Designing a minibinder against a death-on-curing family toxin

The target, a type II toxin-antitoxin system death-on-curing family toxin from Brevibacterium: MTIVYLGVEDVIRIHDSEERSGVRDRGILESAVEAPKGGFGGQEYYESLIEKAAALMRGLAQGHPFVDGNKRCAWLSAIVFLQLNDVSIVADQKIAAEFVEITVVKNRGSIAEIAGFLNRHQVLS

The starting design, a minibinder of 69 residues: EEEEEKIDKEFRQFIIMAIVLRIRMKQSNDPSAAEKYEKELEEQLKKFAKSNPGFSEKELIAIFRLILQ

Co-folded model of the target and the binder:
């Protein structure tokens, strides 16, 4: 099964759908976008689609690559990534926003915590 | 109120699916695959419009173009 990844251009378009601010740090943006593919010696750090989405979300939310709208972009980018790979996540918008703001950003949430949240909100399509 | 929350949730799901379908269309090298995704986008648009009669198909197409251009 070939995984469909988002590119930098895709994430910028997702961000622009939510917020009319620019890229603050392109290097951070590029690192966040590539995080799902991260690995060493031909072995990836993140094996599952959910873990890969968590890496993307964490990189965007914690890295703060845009001037504004990083939290919303992080959530939406992770959800779009999963949906491209046939995994559907449905969460109340207020609950999702609070999770990203508090757990992911303020409390420096781990991949395991983010993956756990996404997994709990996965729905069958 | 509850109806506004339902509309907001359905609109978000439509936006997610529109973005997904646009990405799939852009990545397709096969014209029949691209046509399949375009047809599915039309079906998602009709589904959303049927559930939300306050949005016309023309308005939804305009929103789609604005978000994904």
């Amino acid at each position: 099964m070939t995984i469909v990844y988002l590119g930098v251009e895709d994430v910028i378009r997702i961000h622009d759908s939510e917020e009319r601010s620019g890229v603050r740090d392109r290097g951070i943006l590029e690192s966040a976008v590539e995080a799902p593919k991260g690995g060493f010696g031909g072995q990836e750090y993140y094996e599952s689609l959910i873990e890969k989405a968590a890496a993307l979300m964490r990189g965007l939310a914690q890295g703060h690559p845009f001037v504004d709208g990083n939290k919303r972009c992080a959530w939406l980018s992770a959800i779009v990534f999963l949906q491209l790979n046939d995994v559907s996540i449905v969460a109340d918008q207020k609950i999702a926003a609070e999770f990203v703001e508090i757990t992911v950003v303020k409390n420096r949430g781990s991949i395991a915590e983010i993956a756990g949240f996404l997994n709990r909100h996965q729905v069958l399509s | 109120e509850e109806e506004e929350e339902k509309i907001d949730k359905e609109f978000r799901q439509f936006i997610i699916m529109a973005i997904v379908l646009r990405i799939r269309m852009k990545q397709s090298n096969d014209p029949s695959a691209a046509e399949k995704y375009e047809k599915e986008l039309e079906e998602q648009l009709k589904k959303f419009a049927k559930s939300n009669p306050g949005f016309s198909e023309k308005e939804l197409i305009a929103i789609f173009r604005l978000i994904l251009q």

The target site has a hydrophobic middle, formed by Ile14, Trp75, Leu76, Ile79, Val80 and Leu84. Asp10 and Arg13 lie toward one end and Asp92 and Gln93 toward the other, with Ser17, Gln83 and Asp86 also lining the site. The binder meets this surface mainly through its first helix.

Every complex described here is a computed model, and effects on binding are judged from the predicted interface, not measured. Each trial modifies the parent sequence, meaning the best design so far.

Trial 1 makes the substitution Arg12→Phe in the binder's first helix, where the arginine lies against target Gln93 and hydrogen-bonds to it. The variant ranks about the same and is not kept. The ring contacts target Trp75, Leu76 and Gln93, while binder Ile16 loses target Leu76. The new packing may only repay the lost hydrogen bond.

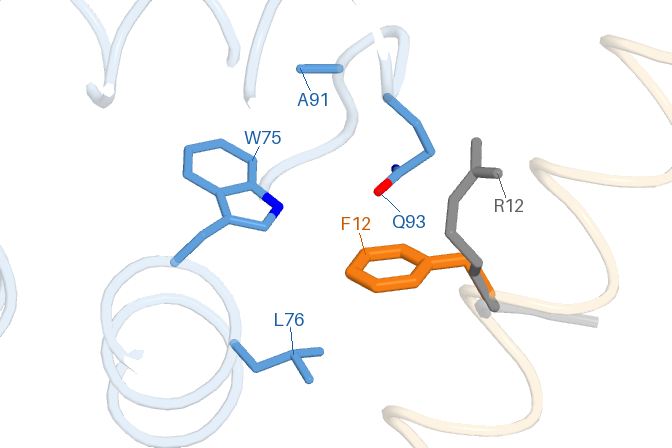
Arg12→Phe, with the old side chain in gray, the new one in orange, and target Trp75, Leu76 and Gln93 in blue. The close-ups each come from a single predicted structure, whose polar contacts are dashed; the text follows the consensus of the predictions, so the two can differ.

Trial 2, Gln27→Arg, changes a residue far along the same helix that only grazes target Val4 and Tyr5. Predicted affinity increases, and Arg27 enters the parent sequence. It hydrogen-bonds to the backbone of target Tyr5 and forms a salt bridge with Asp10. A longer, positively charged side chain apparently turns a loose contact into an anchor.

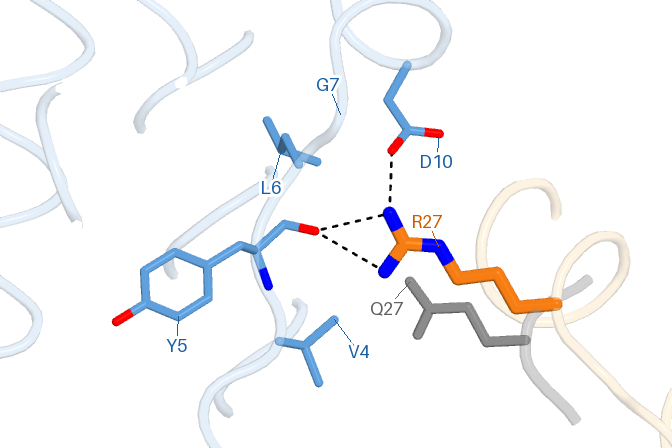
Gln27→Arg beside target Val4, Tyr5 and Asp10.

Trial 3 repeats Arg12→Phe on this parent sequence, in which Arg12 touches target Gln93 without the hydrogen bond. This time the variant ranks better and is carried forward. Phe12 rests on target Leu76 and Gln93, and binder Lys9 gains contact with target Val90, Ala91 and Asp92. The arginine plausibly has less to lose here, a reminder that a substitution's value depends on its background.

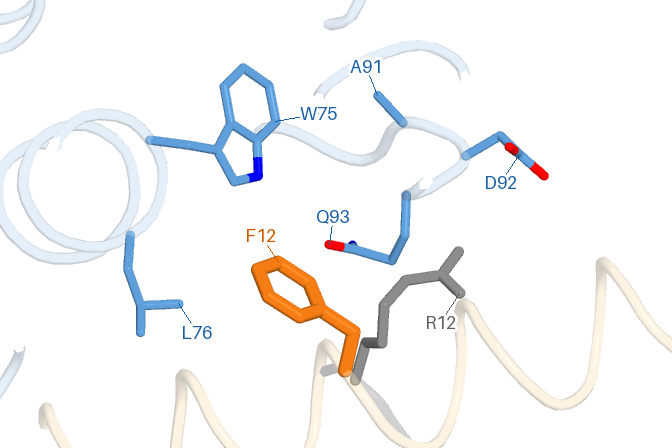
Arg12→Phe among target Trp75, Leu76, Asp92 and Gln93.

Trial 4 is Arg22→Lys, at a first-helix position that lies against the similarly charged target Arg13. By the model, the variant is less likely to bind. Lysine still touches Arg13, binder Lys26 now sits near that charge, and binder Lys9 loses target Ala91. The repulsion may simply have moved.

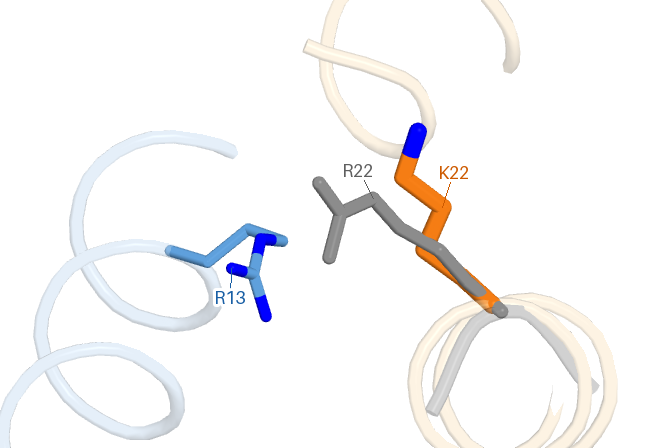
Arg22→Lys next to target Arg13.

Trial 5 combines Gln13→Ser/Arg27→Leu. Gln13 skims target Gln83, Ile89 and Val90, while Arg27 holds target Tyr5 and Asp10. The pair ranks far worse, and the binder cannot be placed reliably. Leucine can make neither of arginine's polar bonds, a likely cause, although the serine may share responsibility.

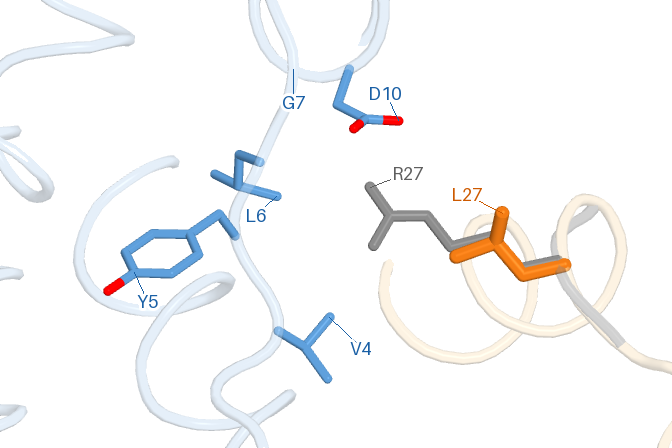
Arg27→Leu near target Tyr5 and Asp10, with the variant overlaid on the parent's pose.

In trial 6, Lys9→Asn replaces the side chain running along target loop residues Val90, Ala91 and Asp92. Predicted affinity decreases. Asparagine hydrogen-bonds to target Asp92 and the Gln93 backbone but gives up Val90 and Ala91, and binder Ile16 loses target Val80. The added hydrogen bonds seem not to compensate for lysine's reach and charge.

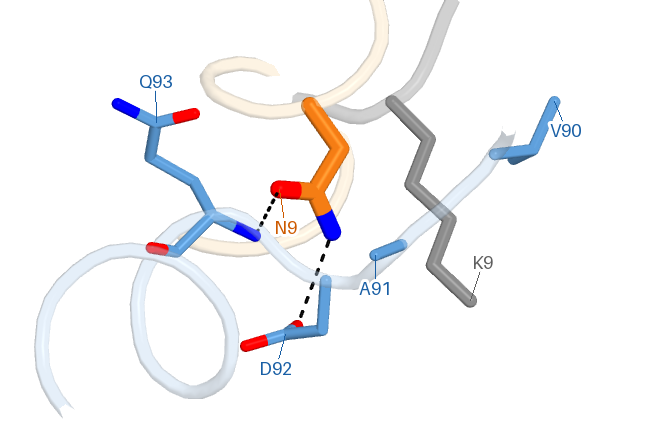
Lys9→Asn at target Val90, Ala91, Asp92 and Gln93.

Trial 7, Met17→Ile, alters a first-helix residue that leans on target Gln83. The variant underperforms in silico. Isoleucine finds no lasting partner, although binder Phe12 gains target Trp75 and binder Gln13 gains target Val90. Reaching Gln83 probably takes a longer, more flexible side chain.

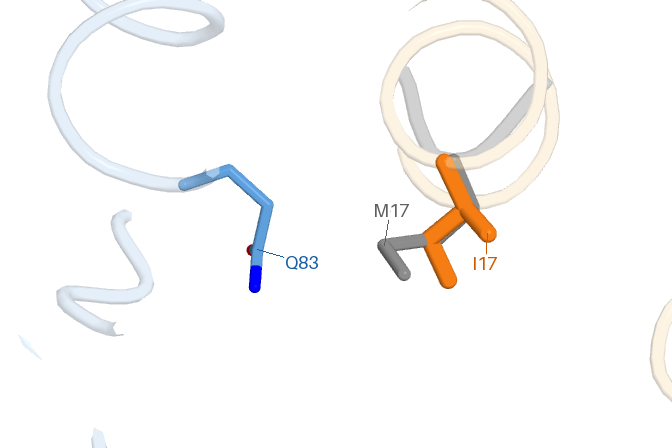
Met17→Ile beside target Gln83.

Trial 8 moves to the third helix with Ile67→Gln, where the isoleucine's backbone hydrogen-bonds to target Arg13. The design ranks worse. That bond disappears, and glutamine only brushes target Ser17 and Glu18. Since the bond came from the main chain, isoleucine may matter by holding the end of the helix in position.

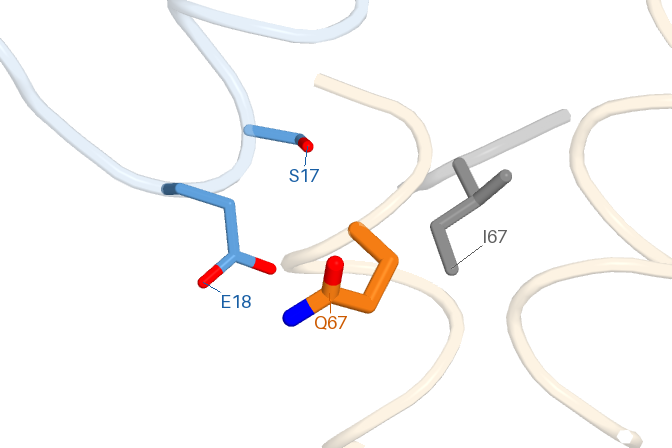
Ile67→Gln near target Ser17 and Glu18.

Trial 9 makes Ile16→Phe/Val20→Arg in the middle of the first helix. Both original residues touch target Val80 and Gln83, with Ile16 also on Ile79 and Val20 on Leu84. Predicted affinity decreases sharply, and no trustworthy docked arrangement emerges. Extra bulk and a charge probably fit poorly on this largely hydrophobic surface, but the two effects cannot be separated.

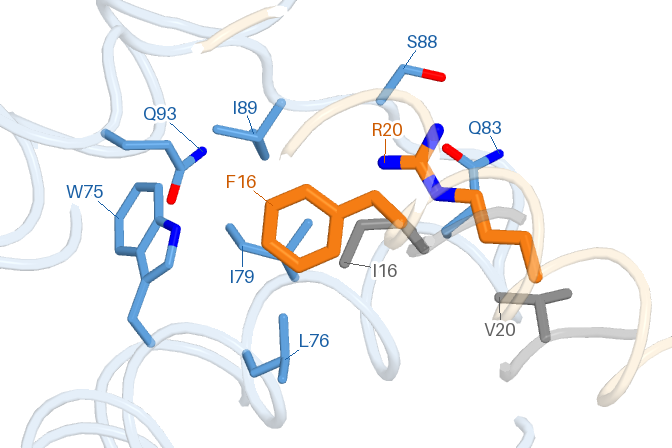
Ile16→Phe/Val20→Arg overlaid on the parent's pose, near target Leu76, Ile79 and Gln83.

Trial 10 is Ile19→His, at a first-helix residue seated on target Ile14 and Val80. The variant outperforms in silico and becomes the parent sequence. Histidine keeps both contacts and adds a hydrogen bond to target Ser17, while binder Glu5 and Phe12 pick up target Asp92 and Trp75, respectively. A ring that both packs and hydrogen-bonds appears to suit the border between nonpolar and polar surface.

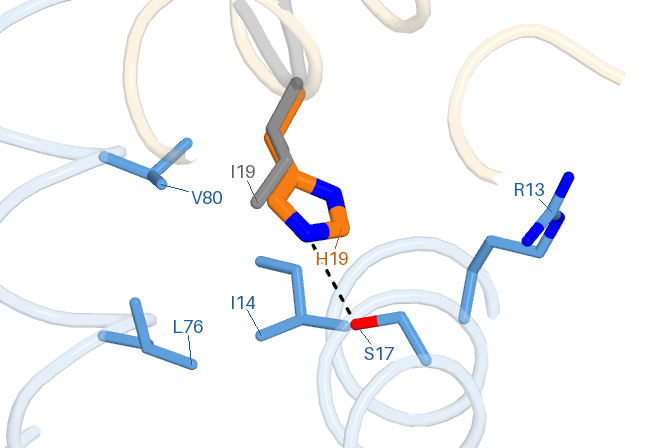
Ile19→His among target Ile14, Ser17 and Val80.

Trial 11, Arg27→Gly, changes the residue bonded to target Tyr5 and Asp10. The model finds binding less likely. Glycine makes no stable contact and may also weaken the helix. This single substitution supports the reading of Arg27 as an anchor.

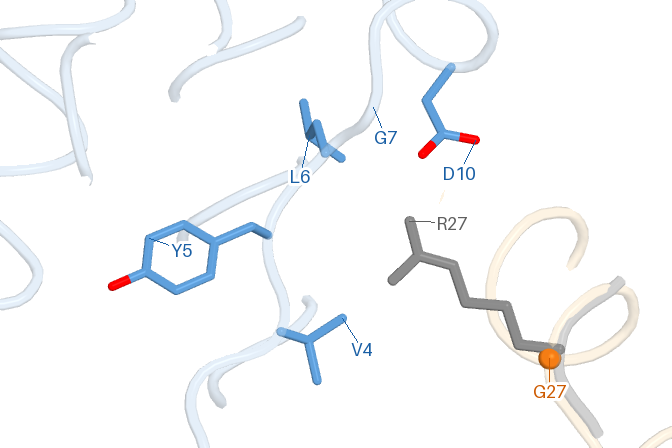
Arg27→Gly beside target Tyr5 and Asp10.

Trial 12 tests Met17→Val at the contact with target Gln83. It ranks worse. Valine, like isoleucine, fails to engage the target steadily. Both branch close to the backbone, which again suggests that methionine's reach is useful.

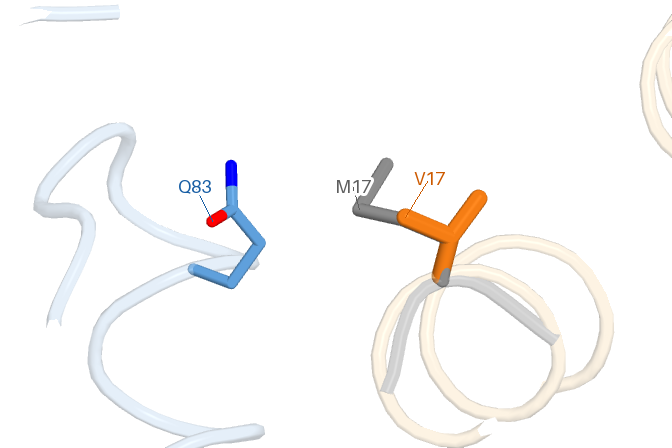
Met17→Val next to target Gln83.

In trial 13, Ile67→Asp changes the residue whose main chain bonds to target Arg13. Predicted affinity decreases. Aspartate has no consistent partner, and the interface rearranges: binder Arg65 takes over the backbone bond and binder Arg22 pairs with target Asp10, while binder Lys9 loses target Val90 and Asp92. This fits a positioning role for Ile67 that neither polar replacement fills.

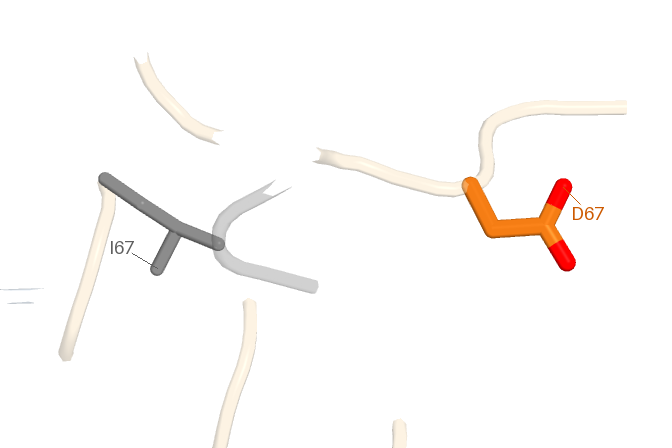
Ile67→Asp, with the parent binder overlaid on the new pose and no target residue near enough to draw.

Trial 14 makes Lys9→Tyr, where lysine lies along target Val90, Ala91 and Asp92. The variant underperforms in silico. Tyrosine makes only glancing contact with the loop, and binder Ile16 loses target Gln83. Like the asparagine result, this suggests a preference for a flexible, positive side chain near Asp92.

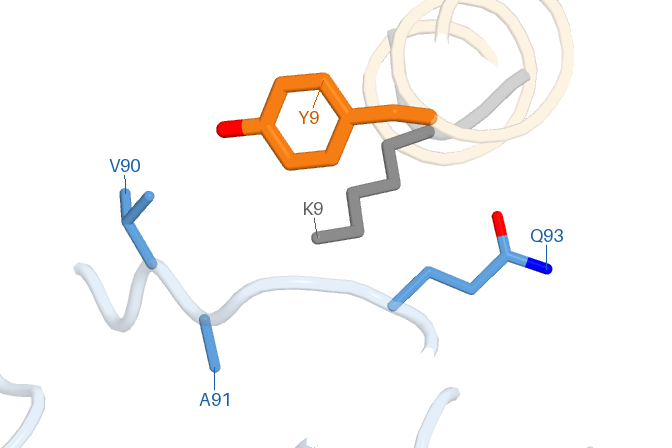
Lys9→Tyr near target Val90, Ala91 and Gln93, with the parent binder overlaid on the new pose.

Trial 15, Arg24→Ser, changes the first-helix residue that forms a salt bridge with target Asp86. By the model, the design is far less likely to bind. Serine scarcely reaches target Leu84 and offers Asp86 no charge, so this ion pair is probably a major support of the interface.

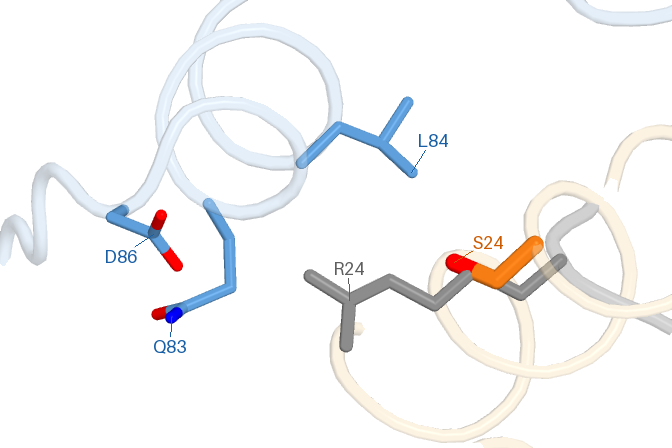
Arg24→Ser beside target Gln83, Leu84 and Asp86.

Trial 16 is Ile23→Thr, at the neighboring position, which contacts target Asp10 and Leu84. It ranks far worse. Threonine keeps only Leu84, binder Ile67 loses its bond to target Arg13, and binder Lys26 sits near that arginine's like charge. The smaller, more polar side chain may unsettle this whole end of the interface.

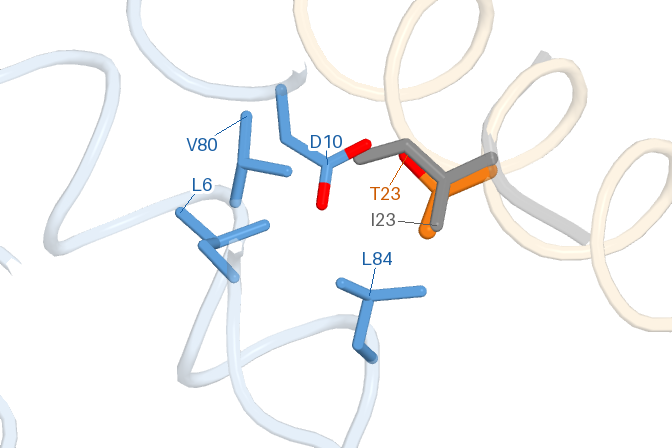
Ile23→Thr among target Leu6, Asp10, Val80 and Leu84.

Trial 17 pairs Ile16→Val/Leu66→Asp. Ile16 rests on target Ile79, Val80 and Gln83, while Leu66, in the third helix, grazes target Arg13. Predicted affinity increases, and both substitutions join the parent sequence. Valine keeps the same partners, binder Ile15 gains target Leu76, and binder Glu5 hydrogen-bonds to the backbone of target Gln93. Asp66 still only grazes Arg13. Valine may let the helix settle better, or aspartate may offset nearby positive charge, but neither is tested alone.

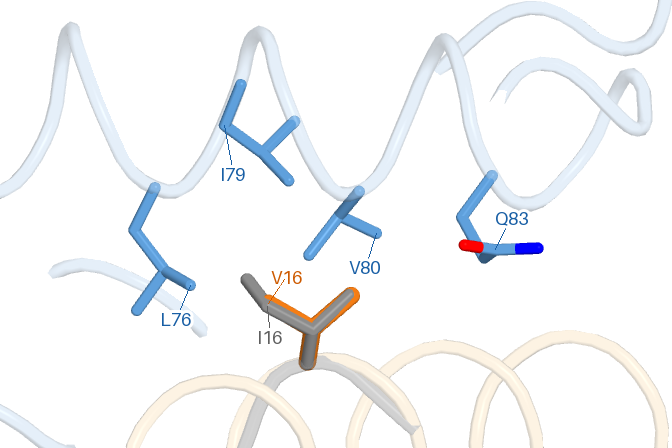
Ile16→Val against target Leu76, Ile79, Val80 and Gln83.

Trial 18 makes Lys9→Asn/Asp66→Val. Lys9 now touches target Ala91 and forms a salt bridge with Asp92, while Asp66 lightly contacts target Arg13. The variant ranks worse. Asn9 bonds to the backbone of target Gln93, but the salt bridge and binder Glu5's hydrogen bond are gone, and Val66 has no steady partner. Given trial 6, asparagine could explain the decline, leaving the role of position 66 uncertain.

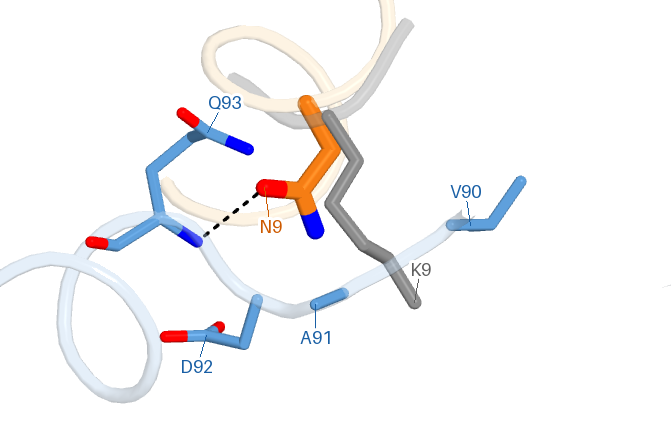
Lys9→Asn beside target Ala91, Asp92 and Gln93.

Trial 19 combines Lys26→Val/Ala49→Ser. Lys26 now forms a salt bridge with target Asp10, and Ala49, in the second helix, has no regular contact with the target. The pair underperforms by a wide margin in silico, and the binder's placement becomes uncertain. Losing the ion pair is a plausible cause, though either substitution might also disturb the binder's fold.

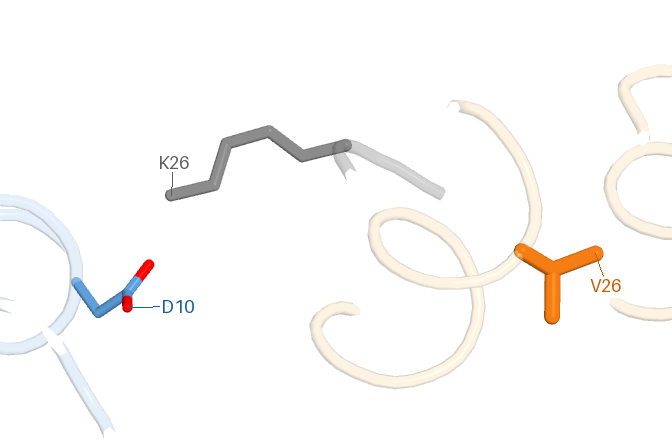
Lys26→Val near target Asp10, with the variant overlaid on the parent's pose.

The best design overall comes from trial 17 and carries Arg12→Phe/Ile16→Val/Ile19→His/Gln27→Arg/Leu66→Asp. It ranks far better than the starting design, and its interface is predicted with confidence.

Its sequence is: EEEEEKIDKEFFQFIVMAHVLRIRMKRSNDPSAAEKYEKELEEQLKKFAKSNPGFSEKELIAIFRDILQ

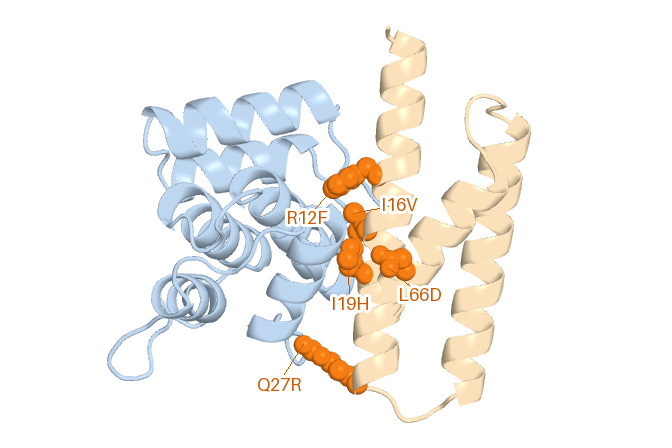
The final complex, with the target in pale blue, the binder in pale orange, and side chains that differ from the start as orange spheres.

Against this target, the predictions favor a helix with a nonpolar middle held in place by positive side chains. In the middle, they favor an aromatic ring at binder position 12 against target Trp75 and Leu76, though its benefit depends on the background. Compact hydrophobic residues suit positions 16 and 20, methionine at 17 reaches target Gln83, and isoleucine at 23 spans target Asp10 and Leu84. Histidine at 19 combines packing with a hydrogen bond to target Ser17. Around this core, binder Lys9 pairs with target Asp92, binder Arg24 with target Asp86, and binder Lys26 and Arg27 with target Asp10.

The predictions disfavor removing those positive charges, shortening the residue at 17, exchanging arginine for lysine at 22, or putting polar residues at 23 or 67. Adding bulk at 16 together with charge at 20 is also strongly disfavored. Among single substitutions, those at Ile23 and Arg24 cost the most predicted affinity, making these the first residues to preserve.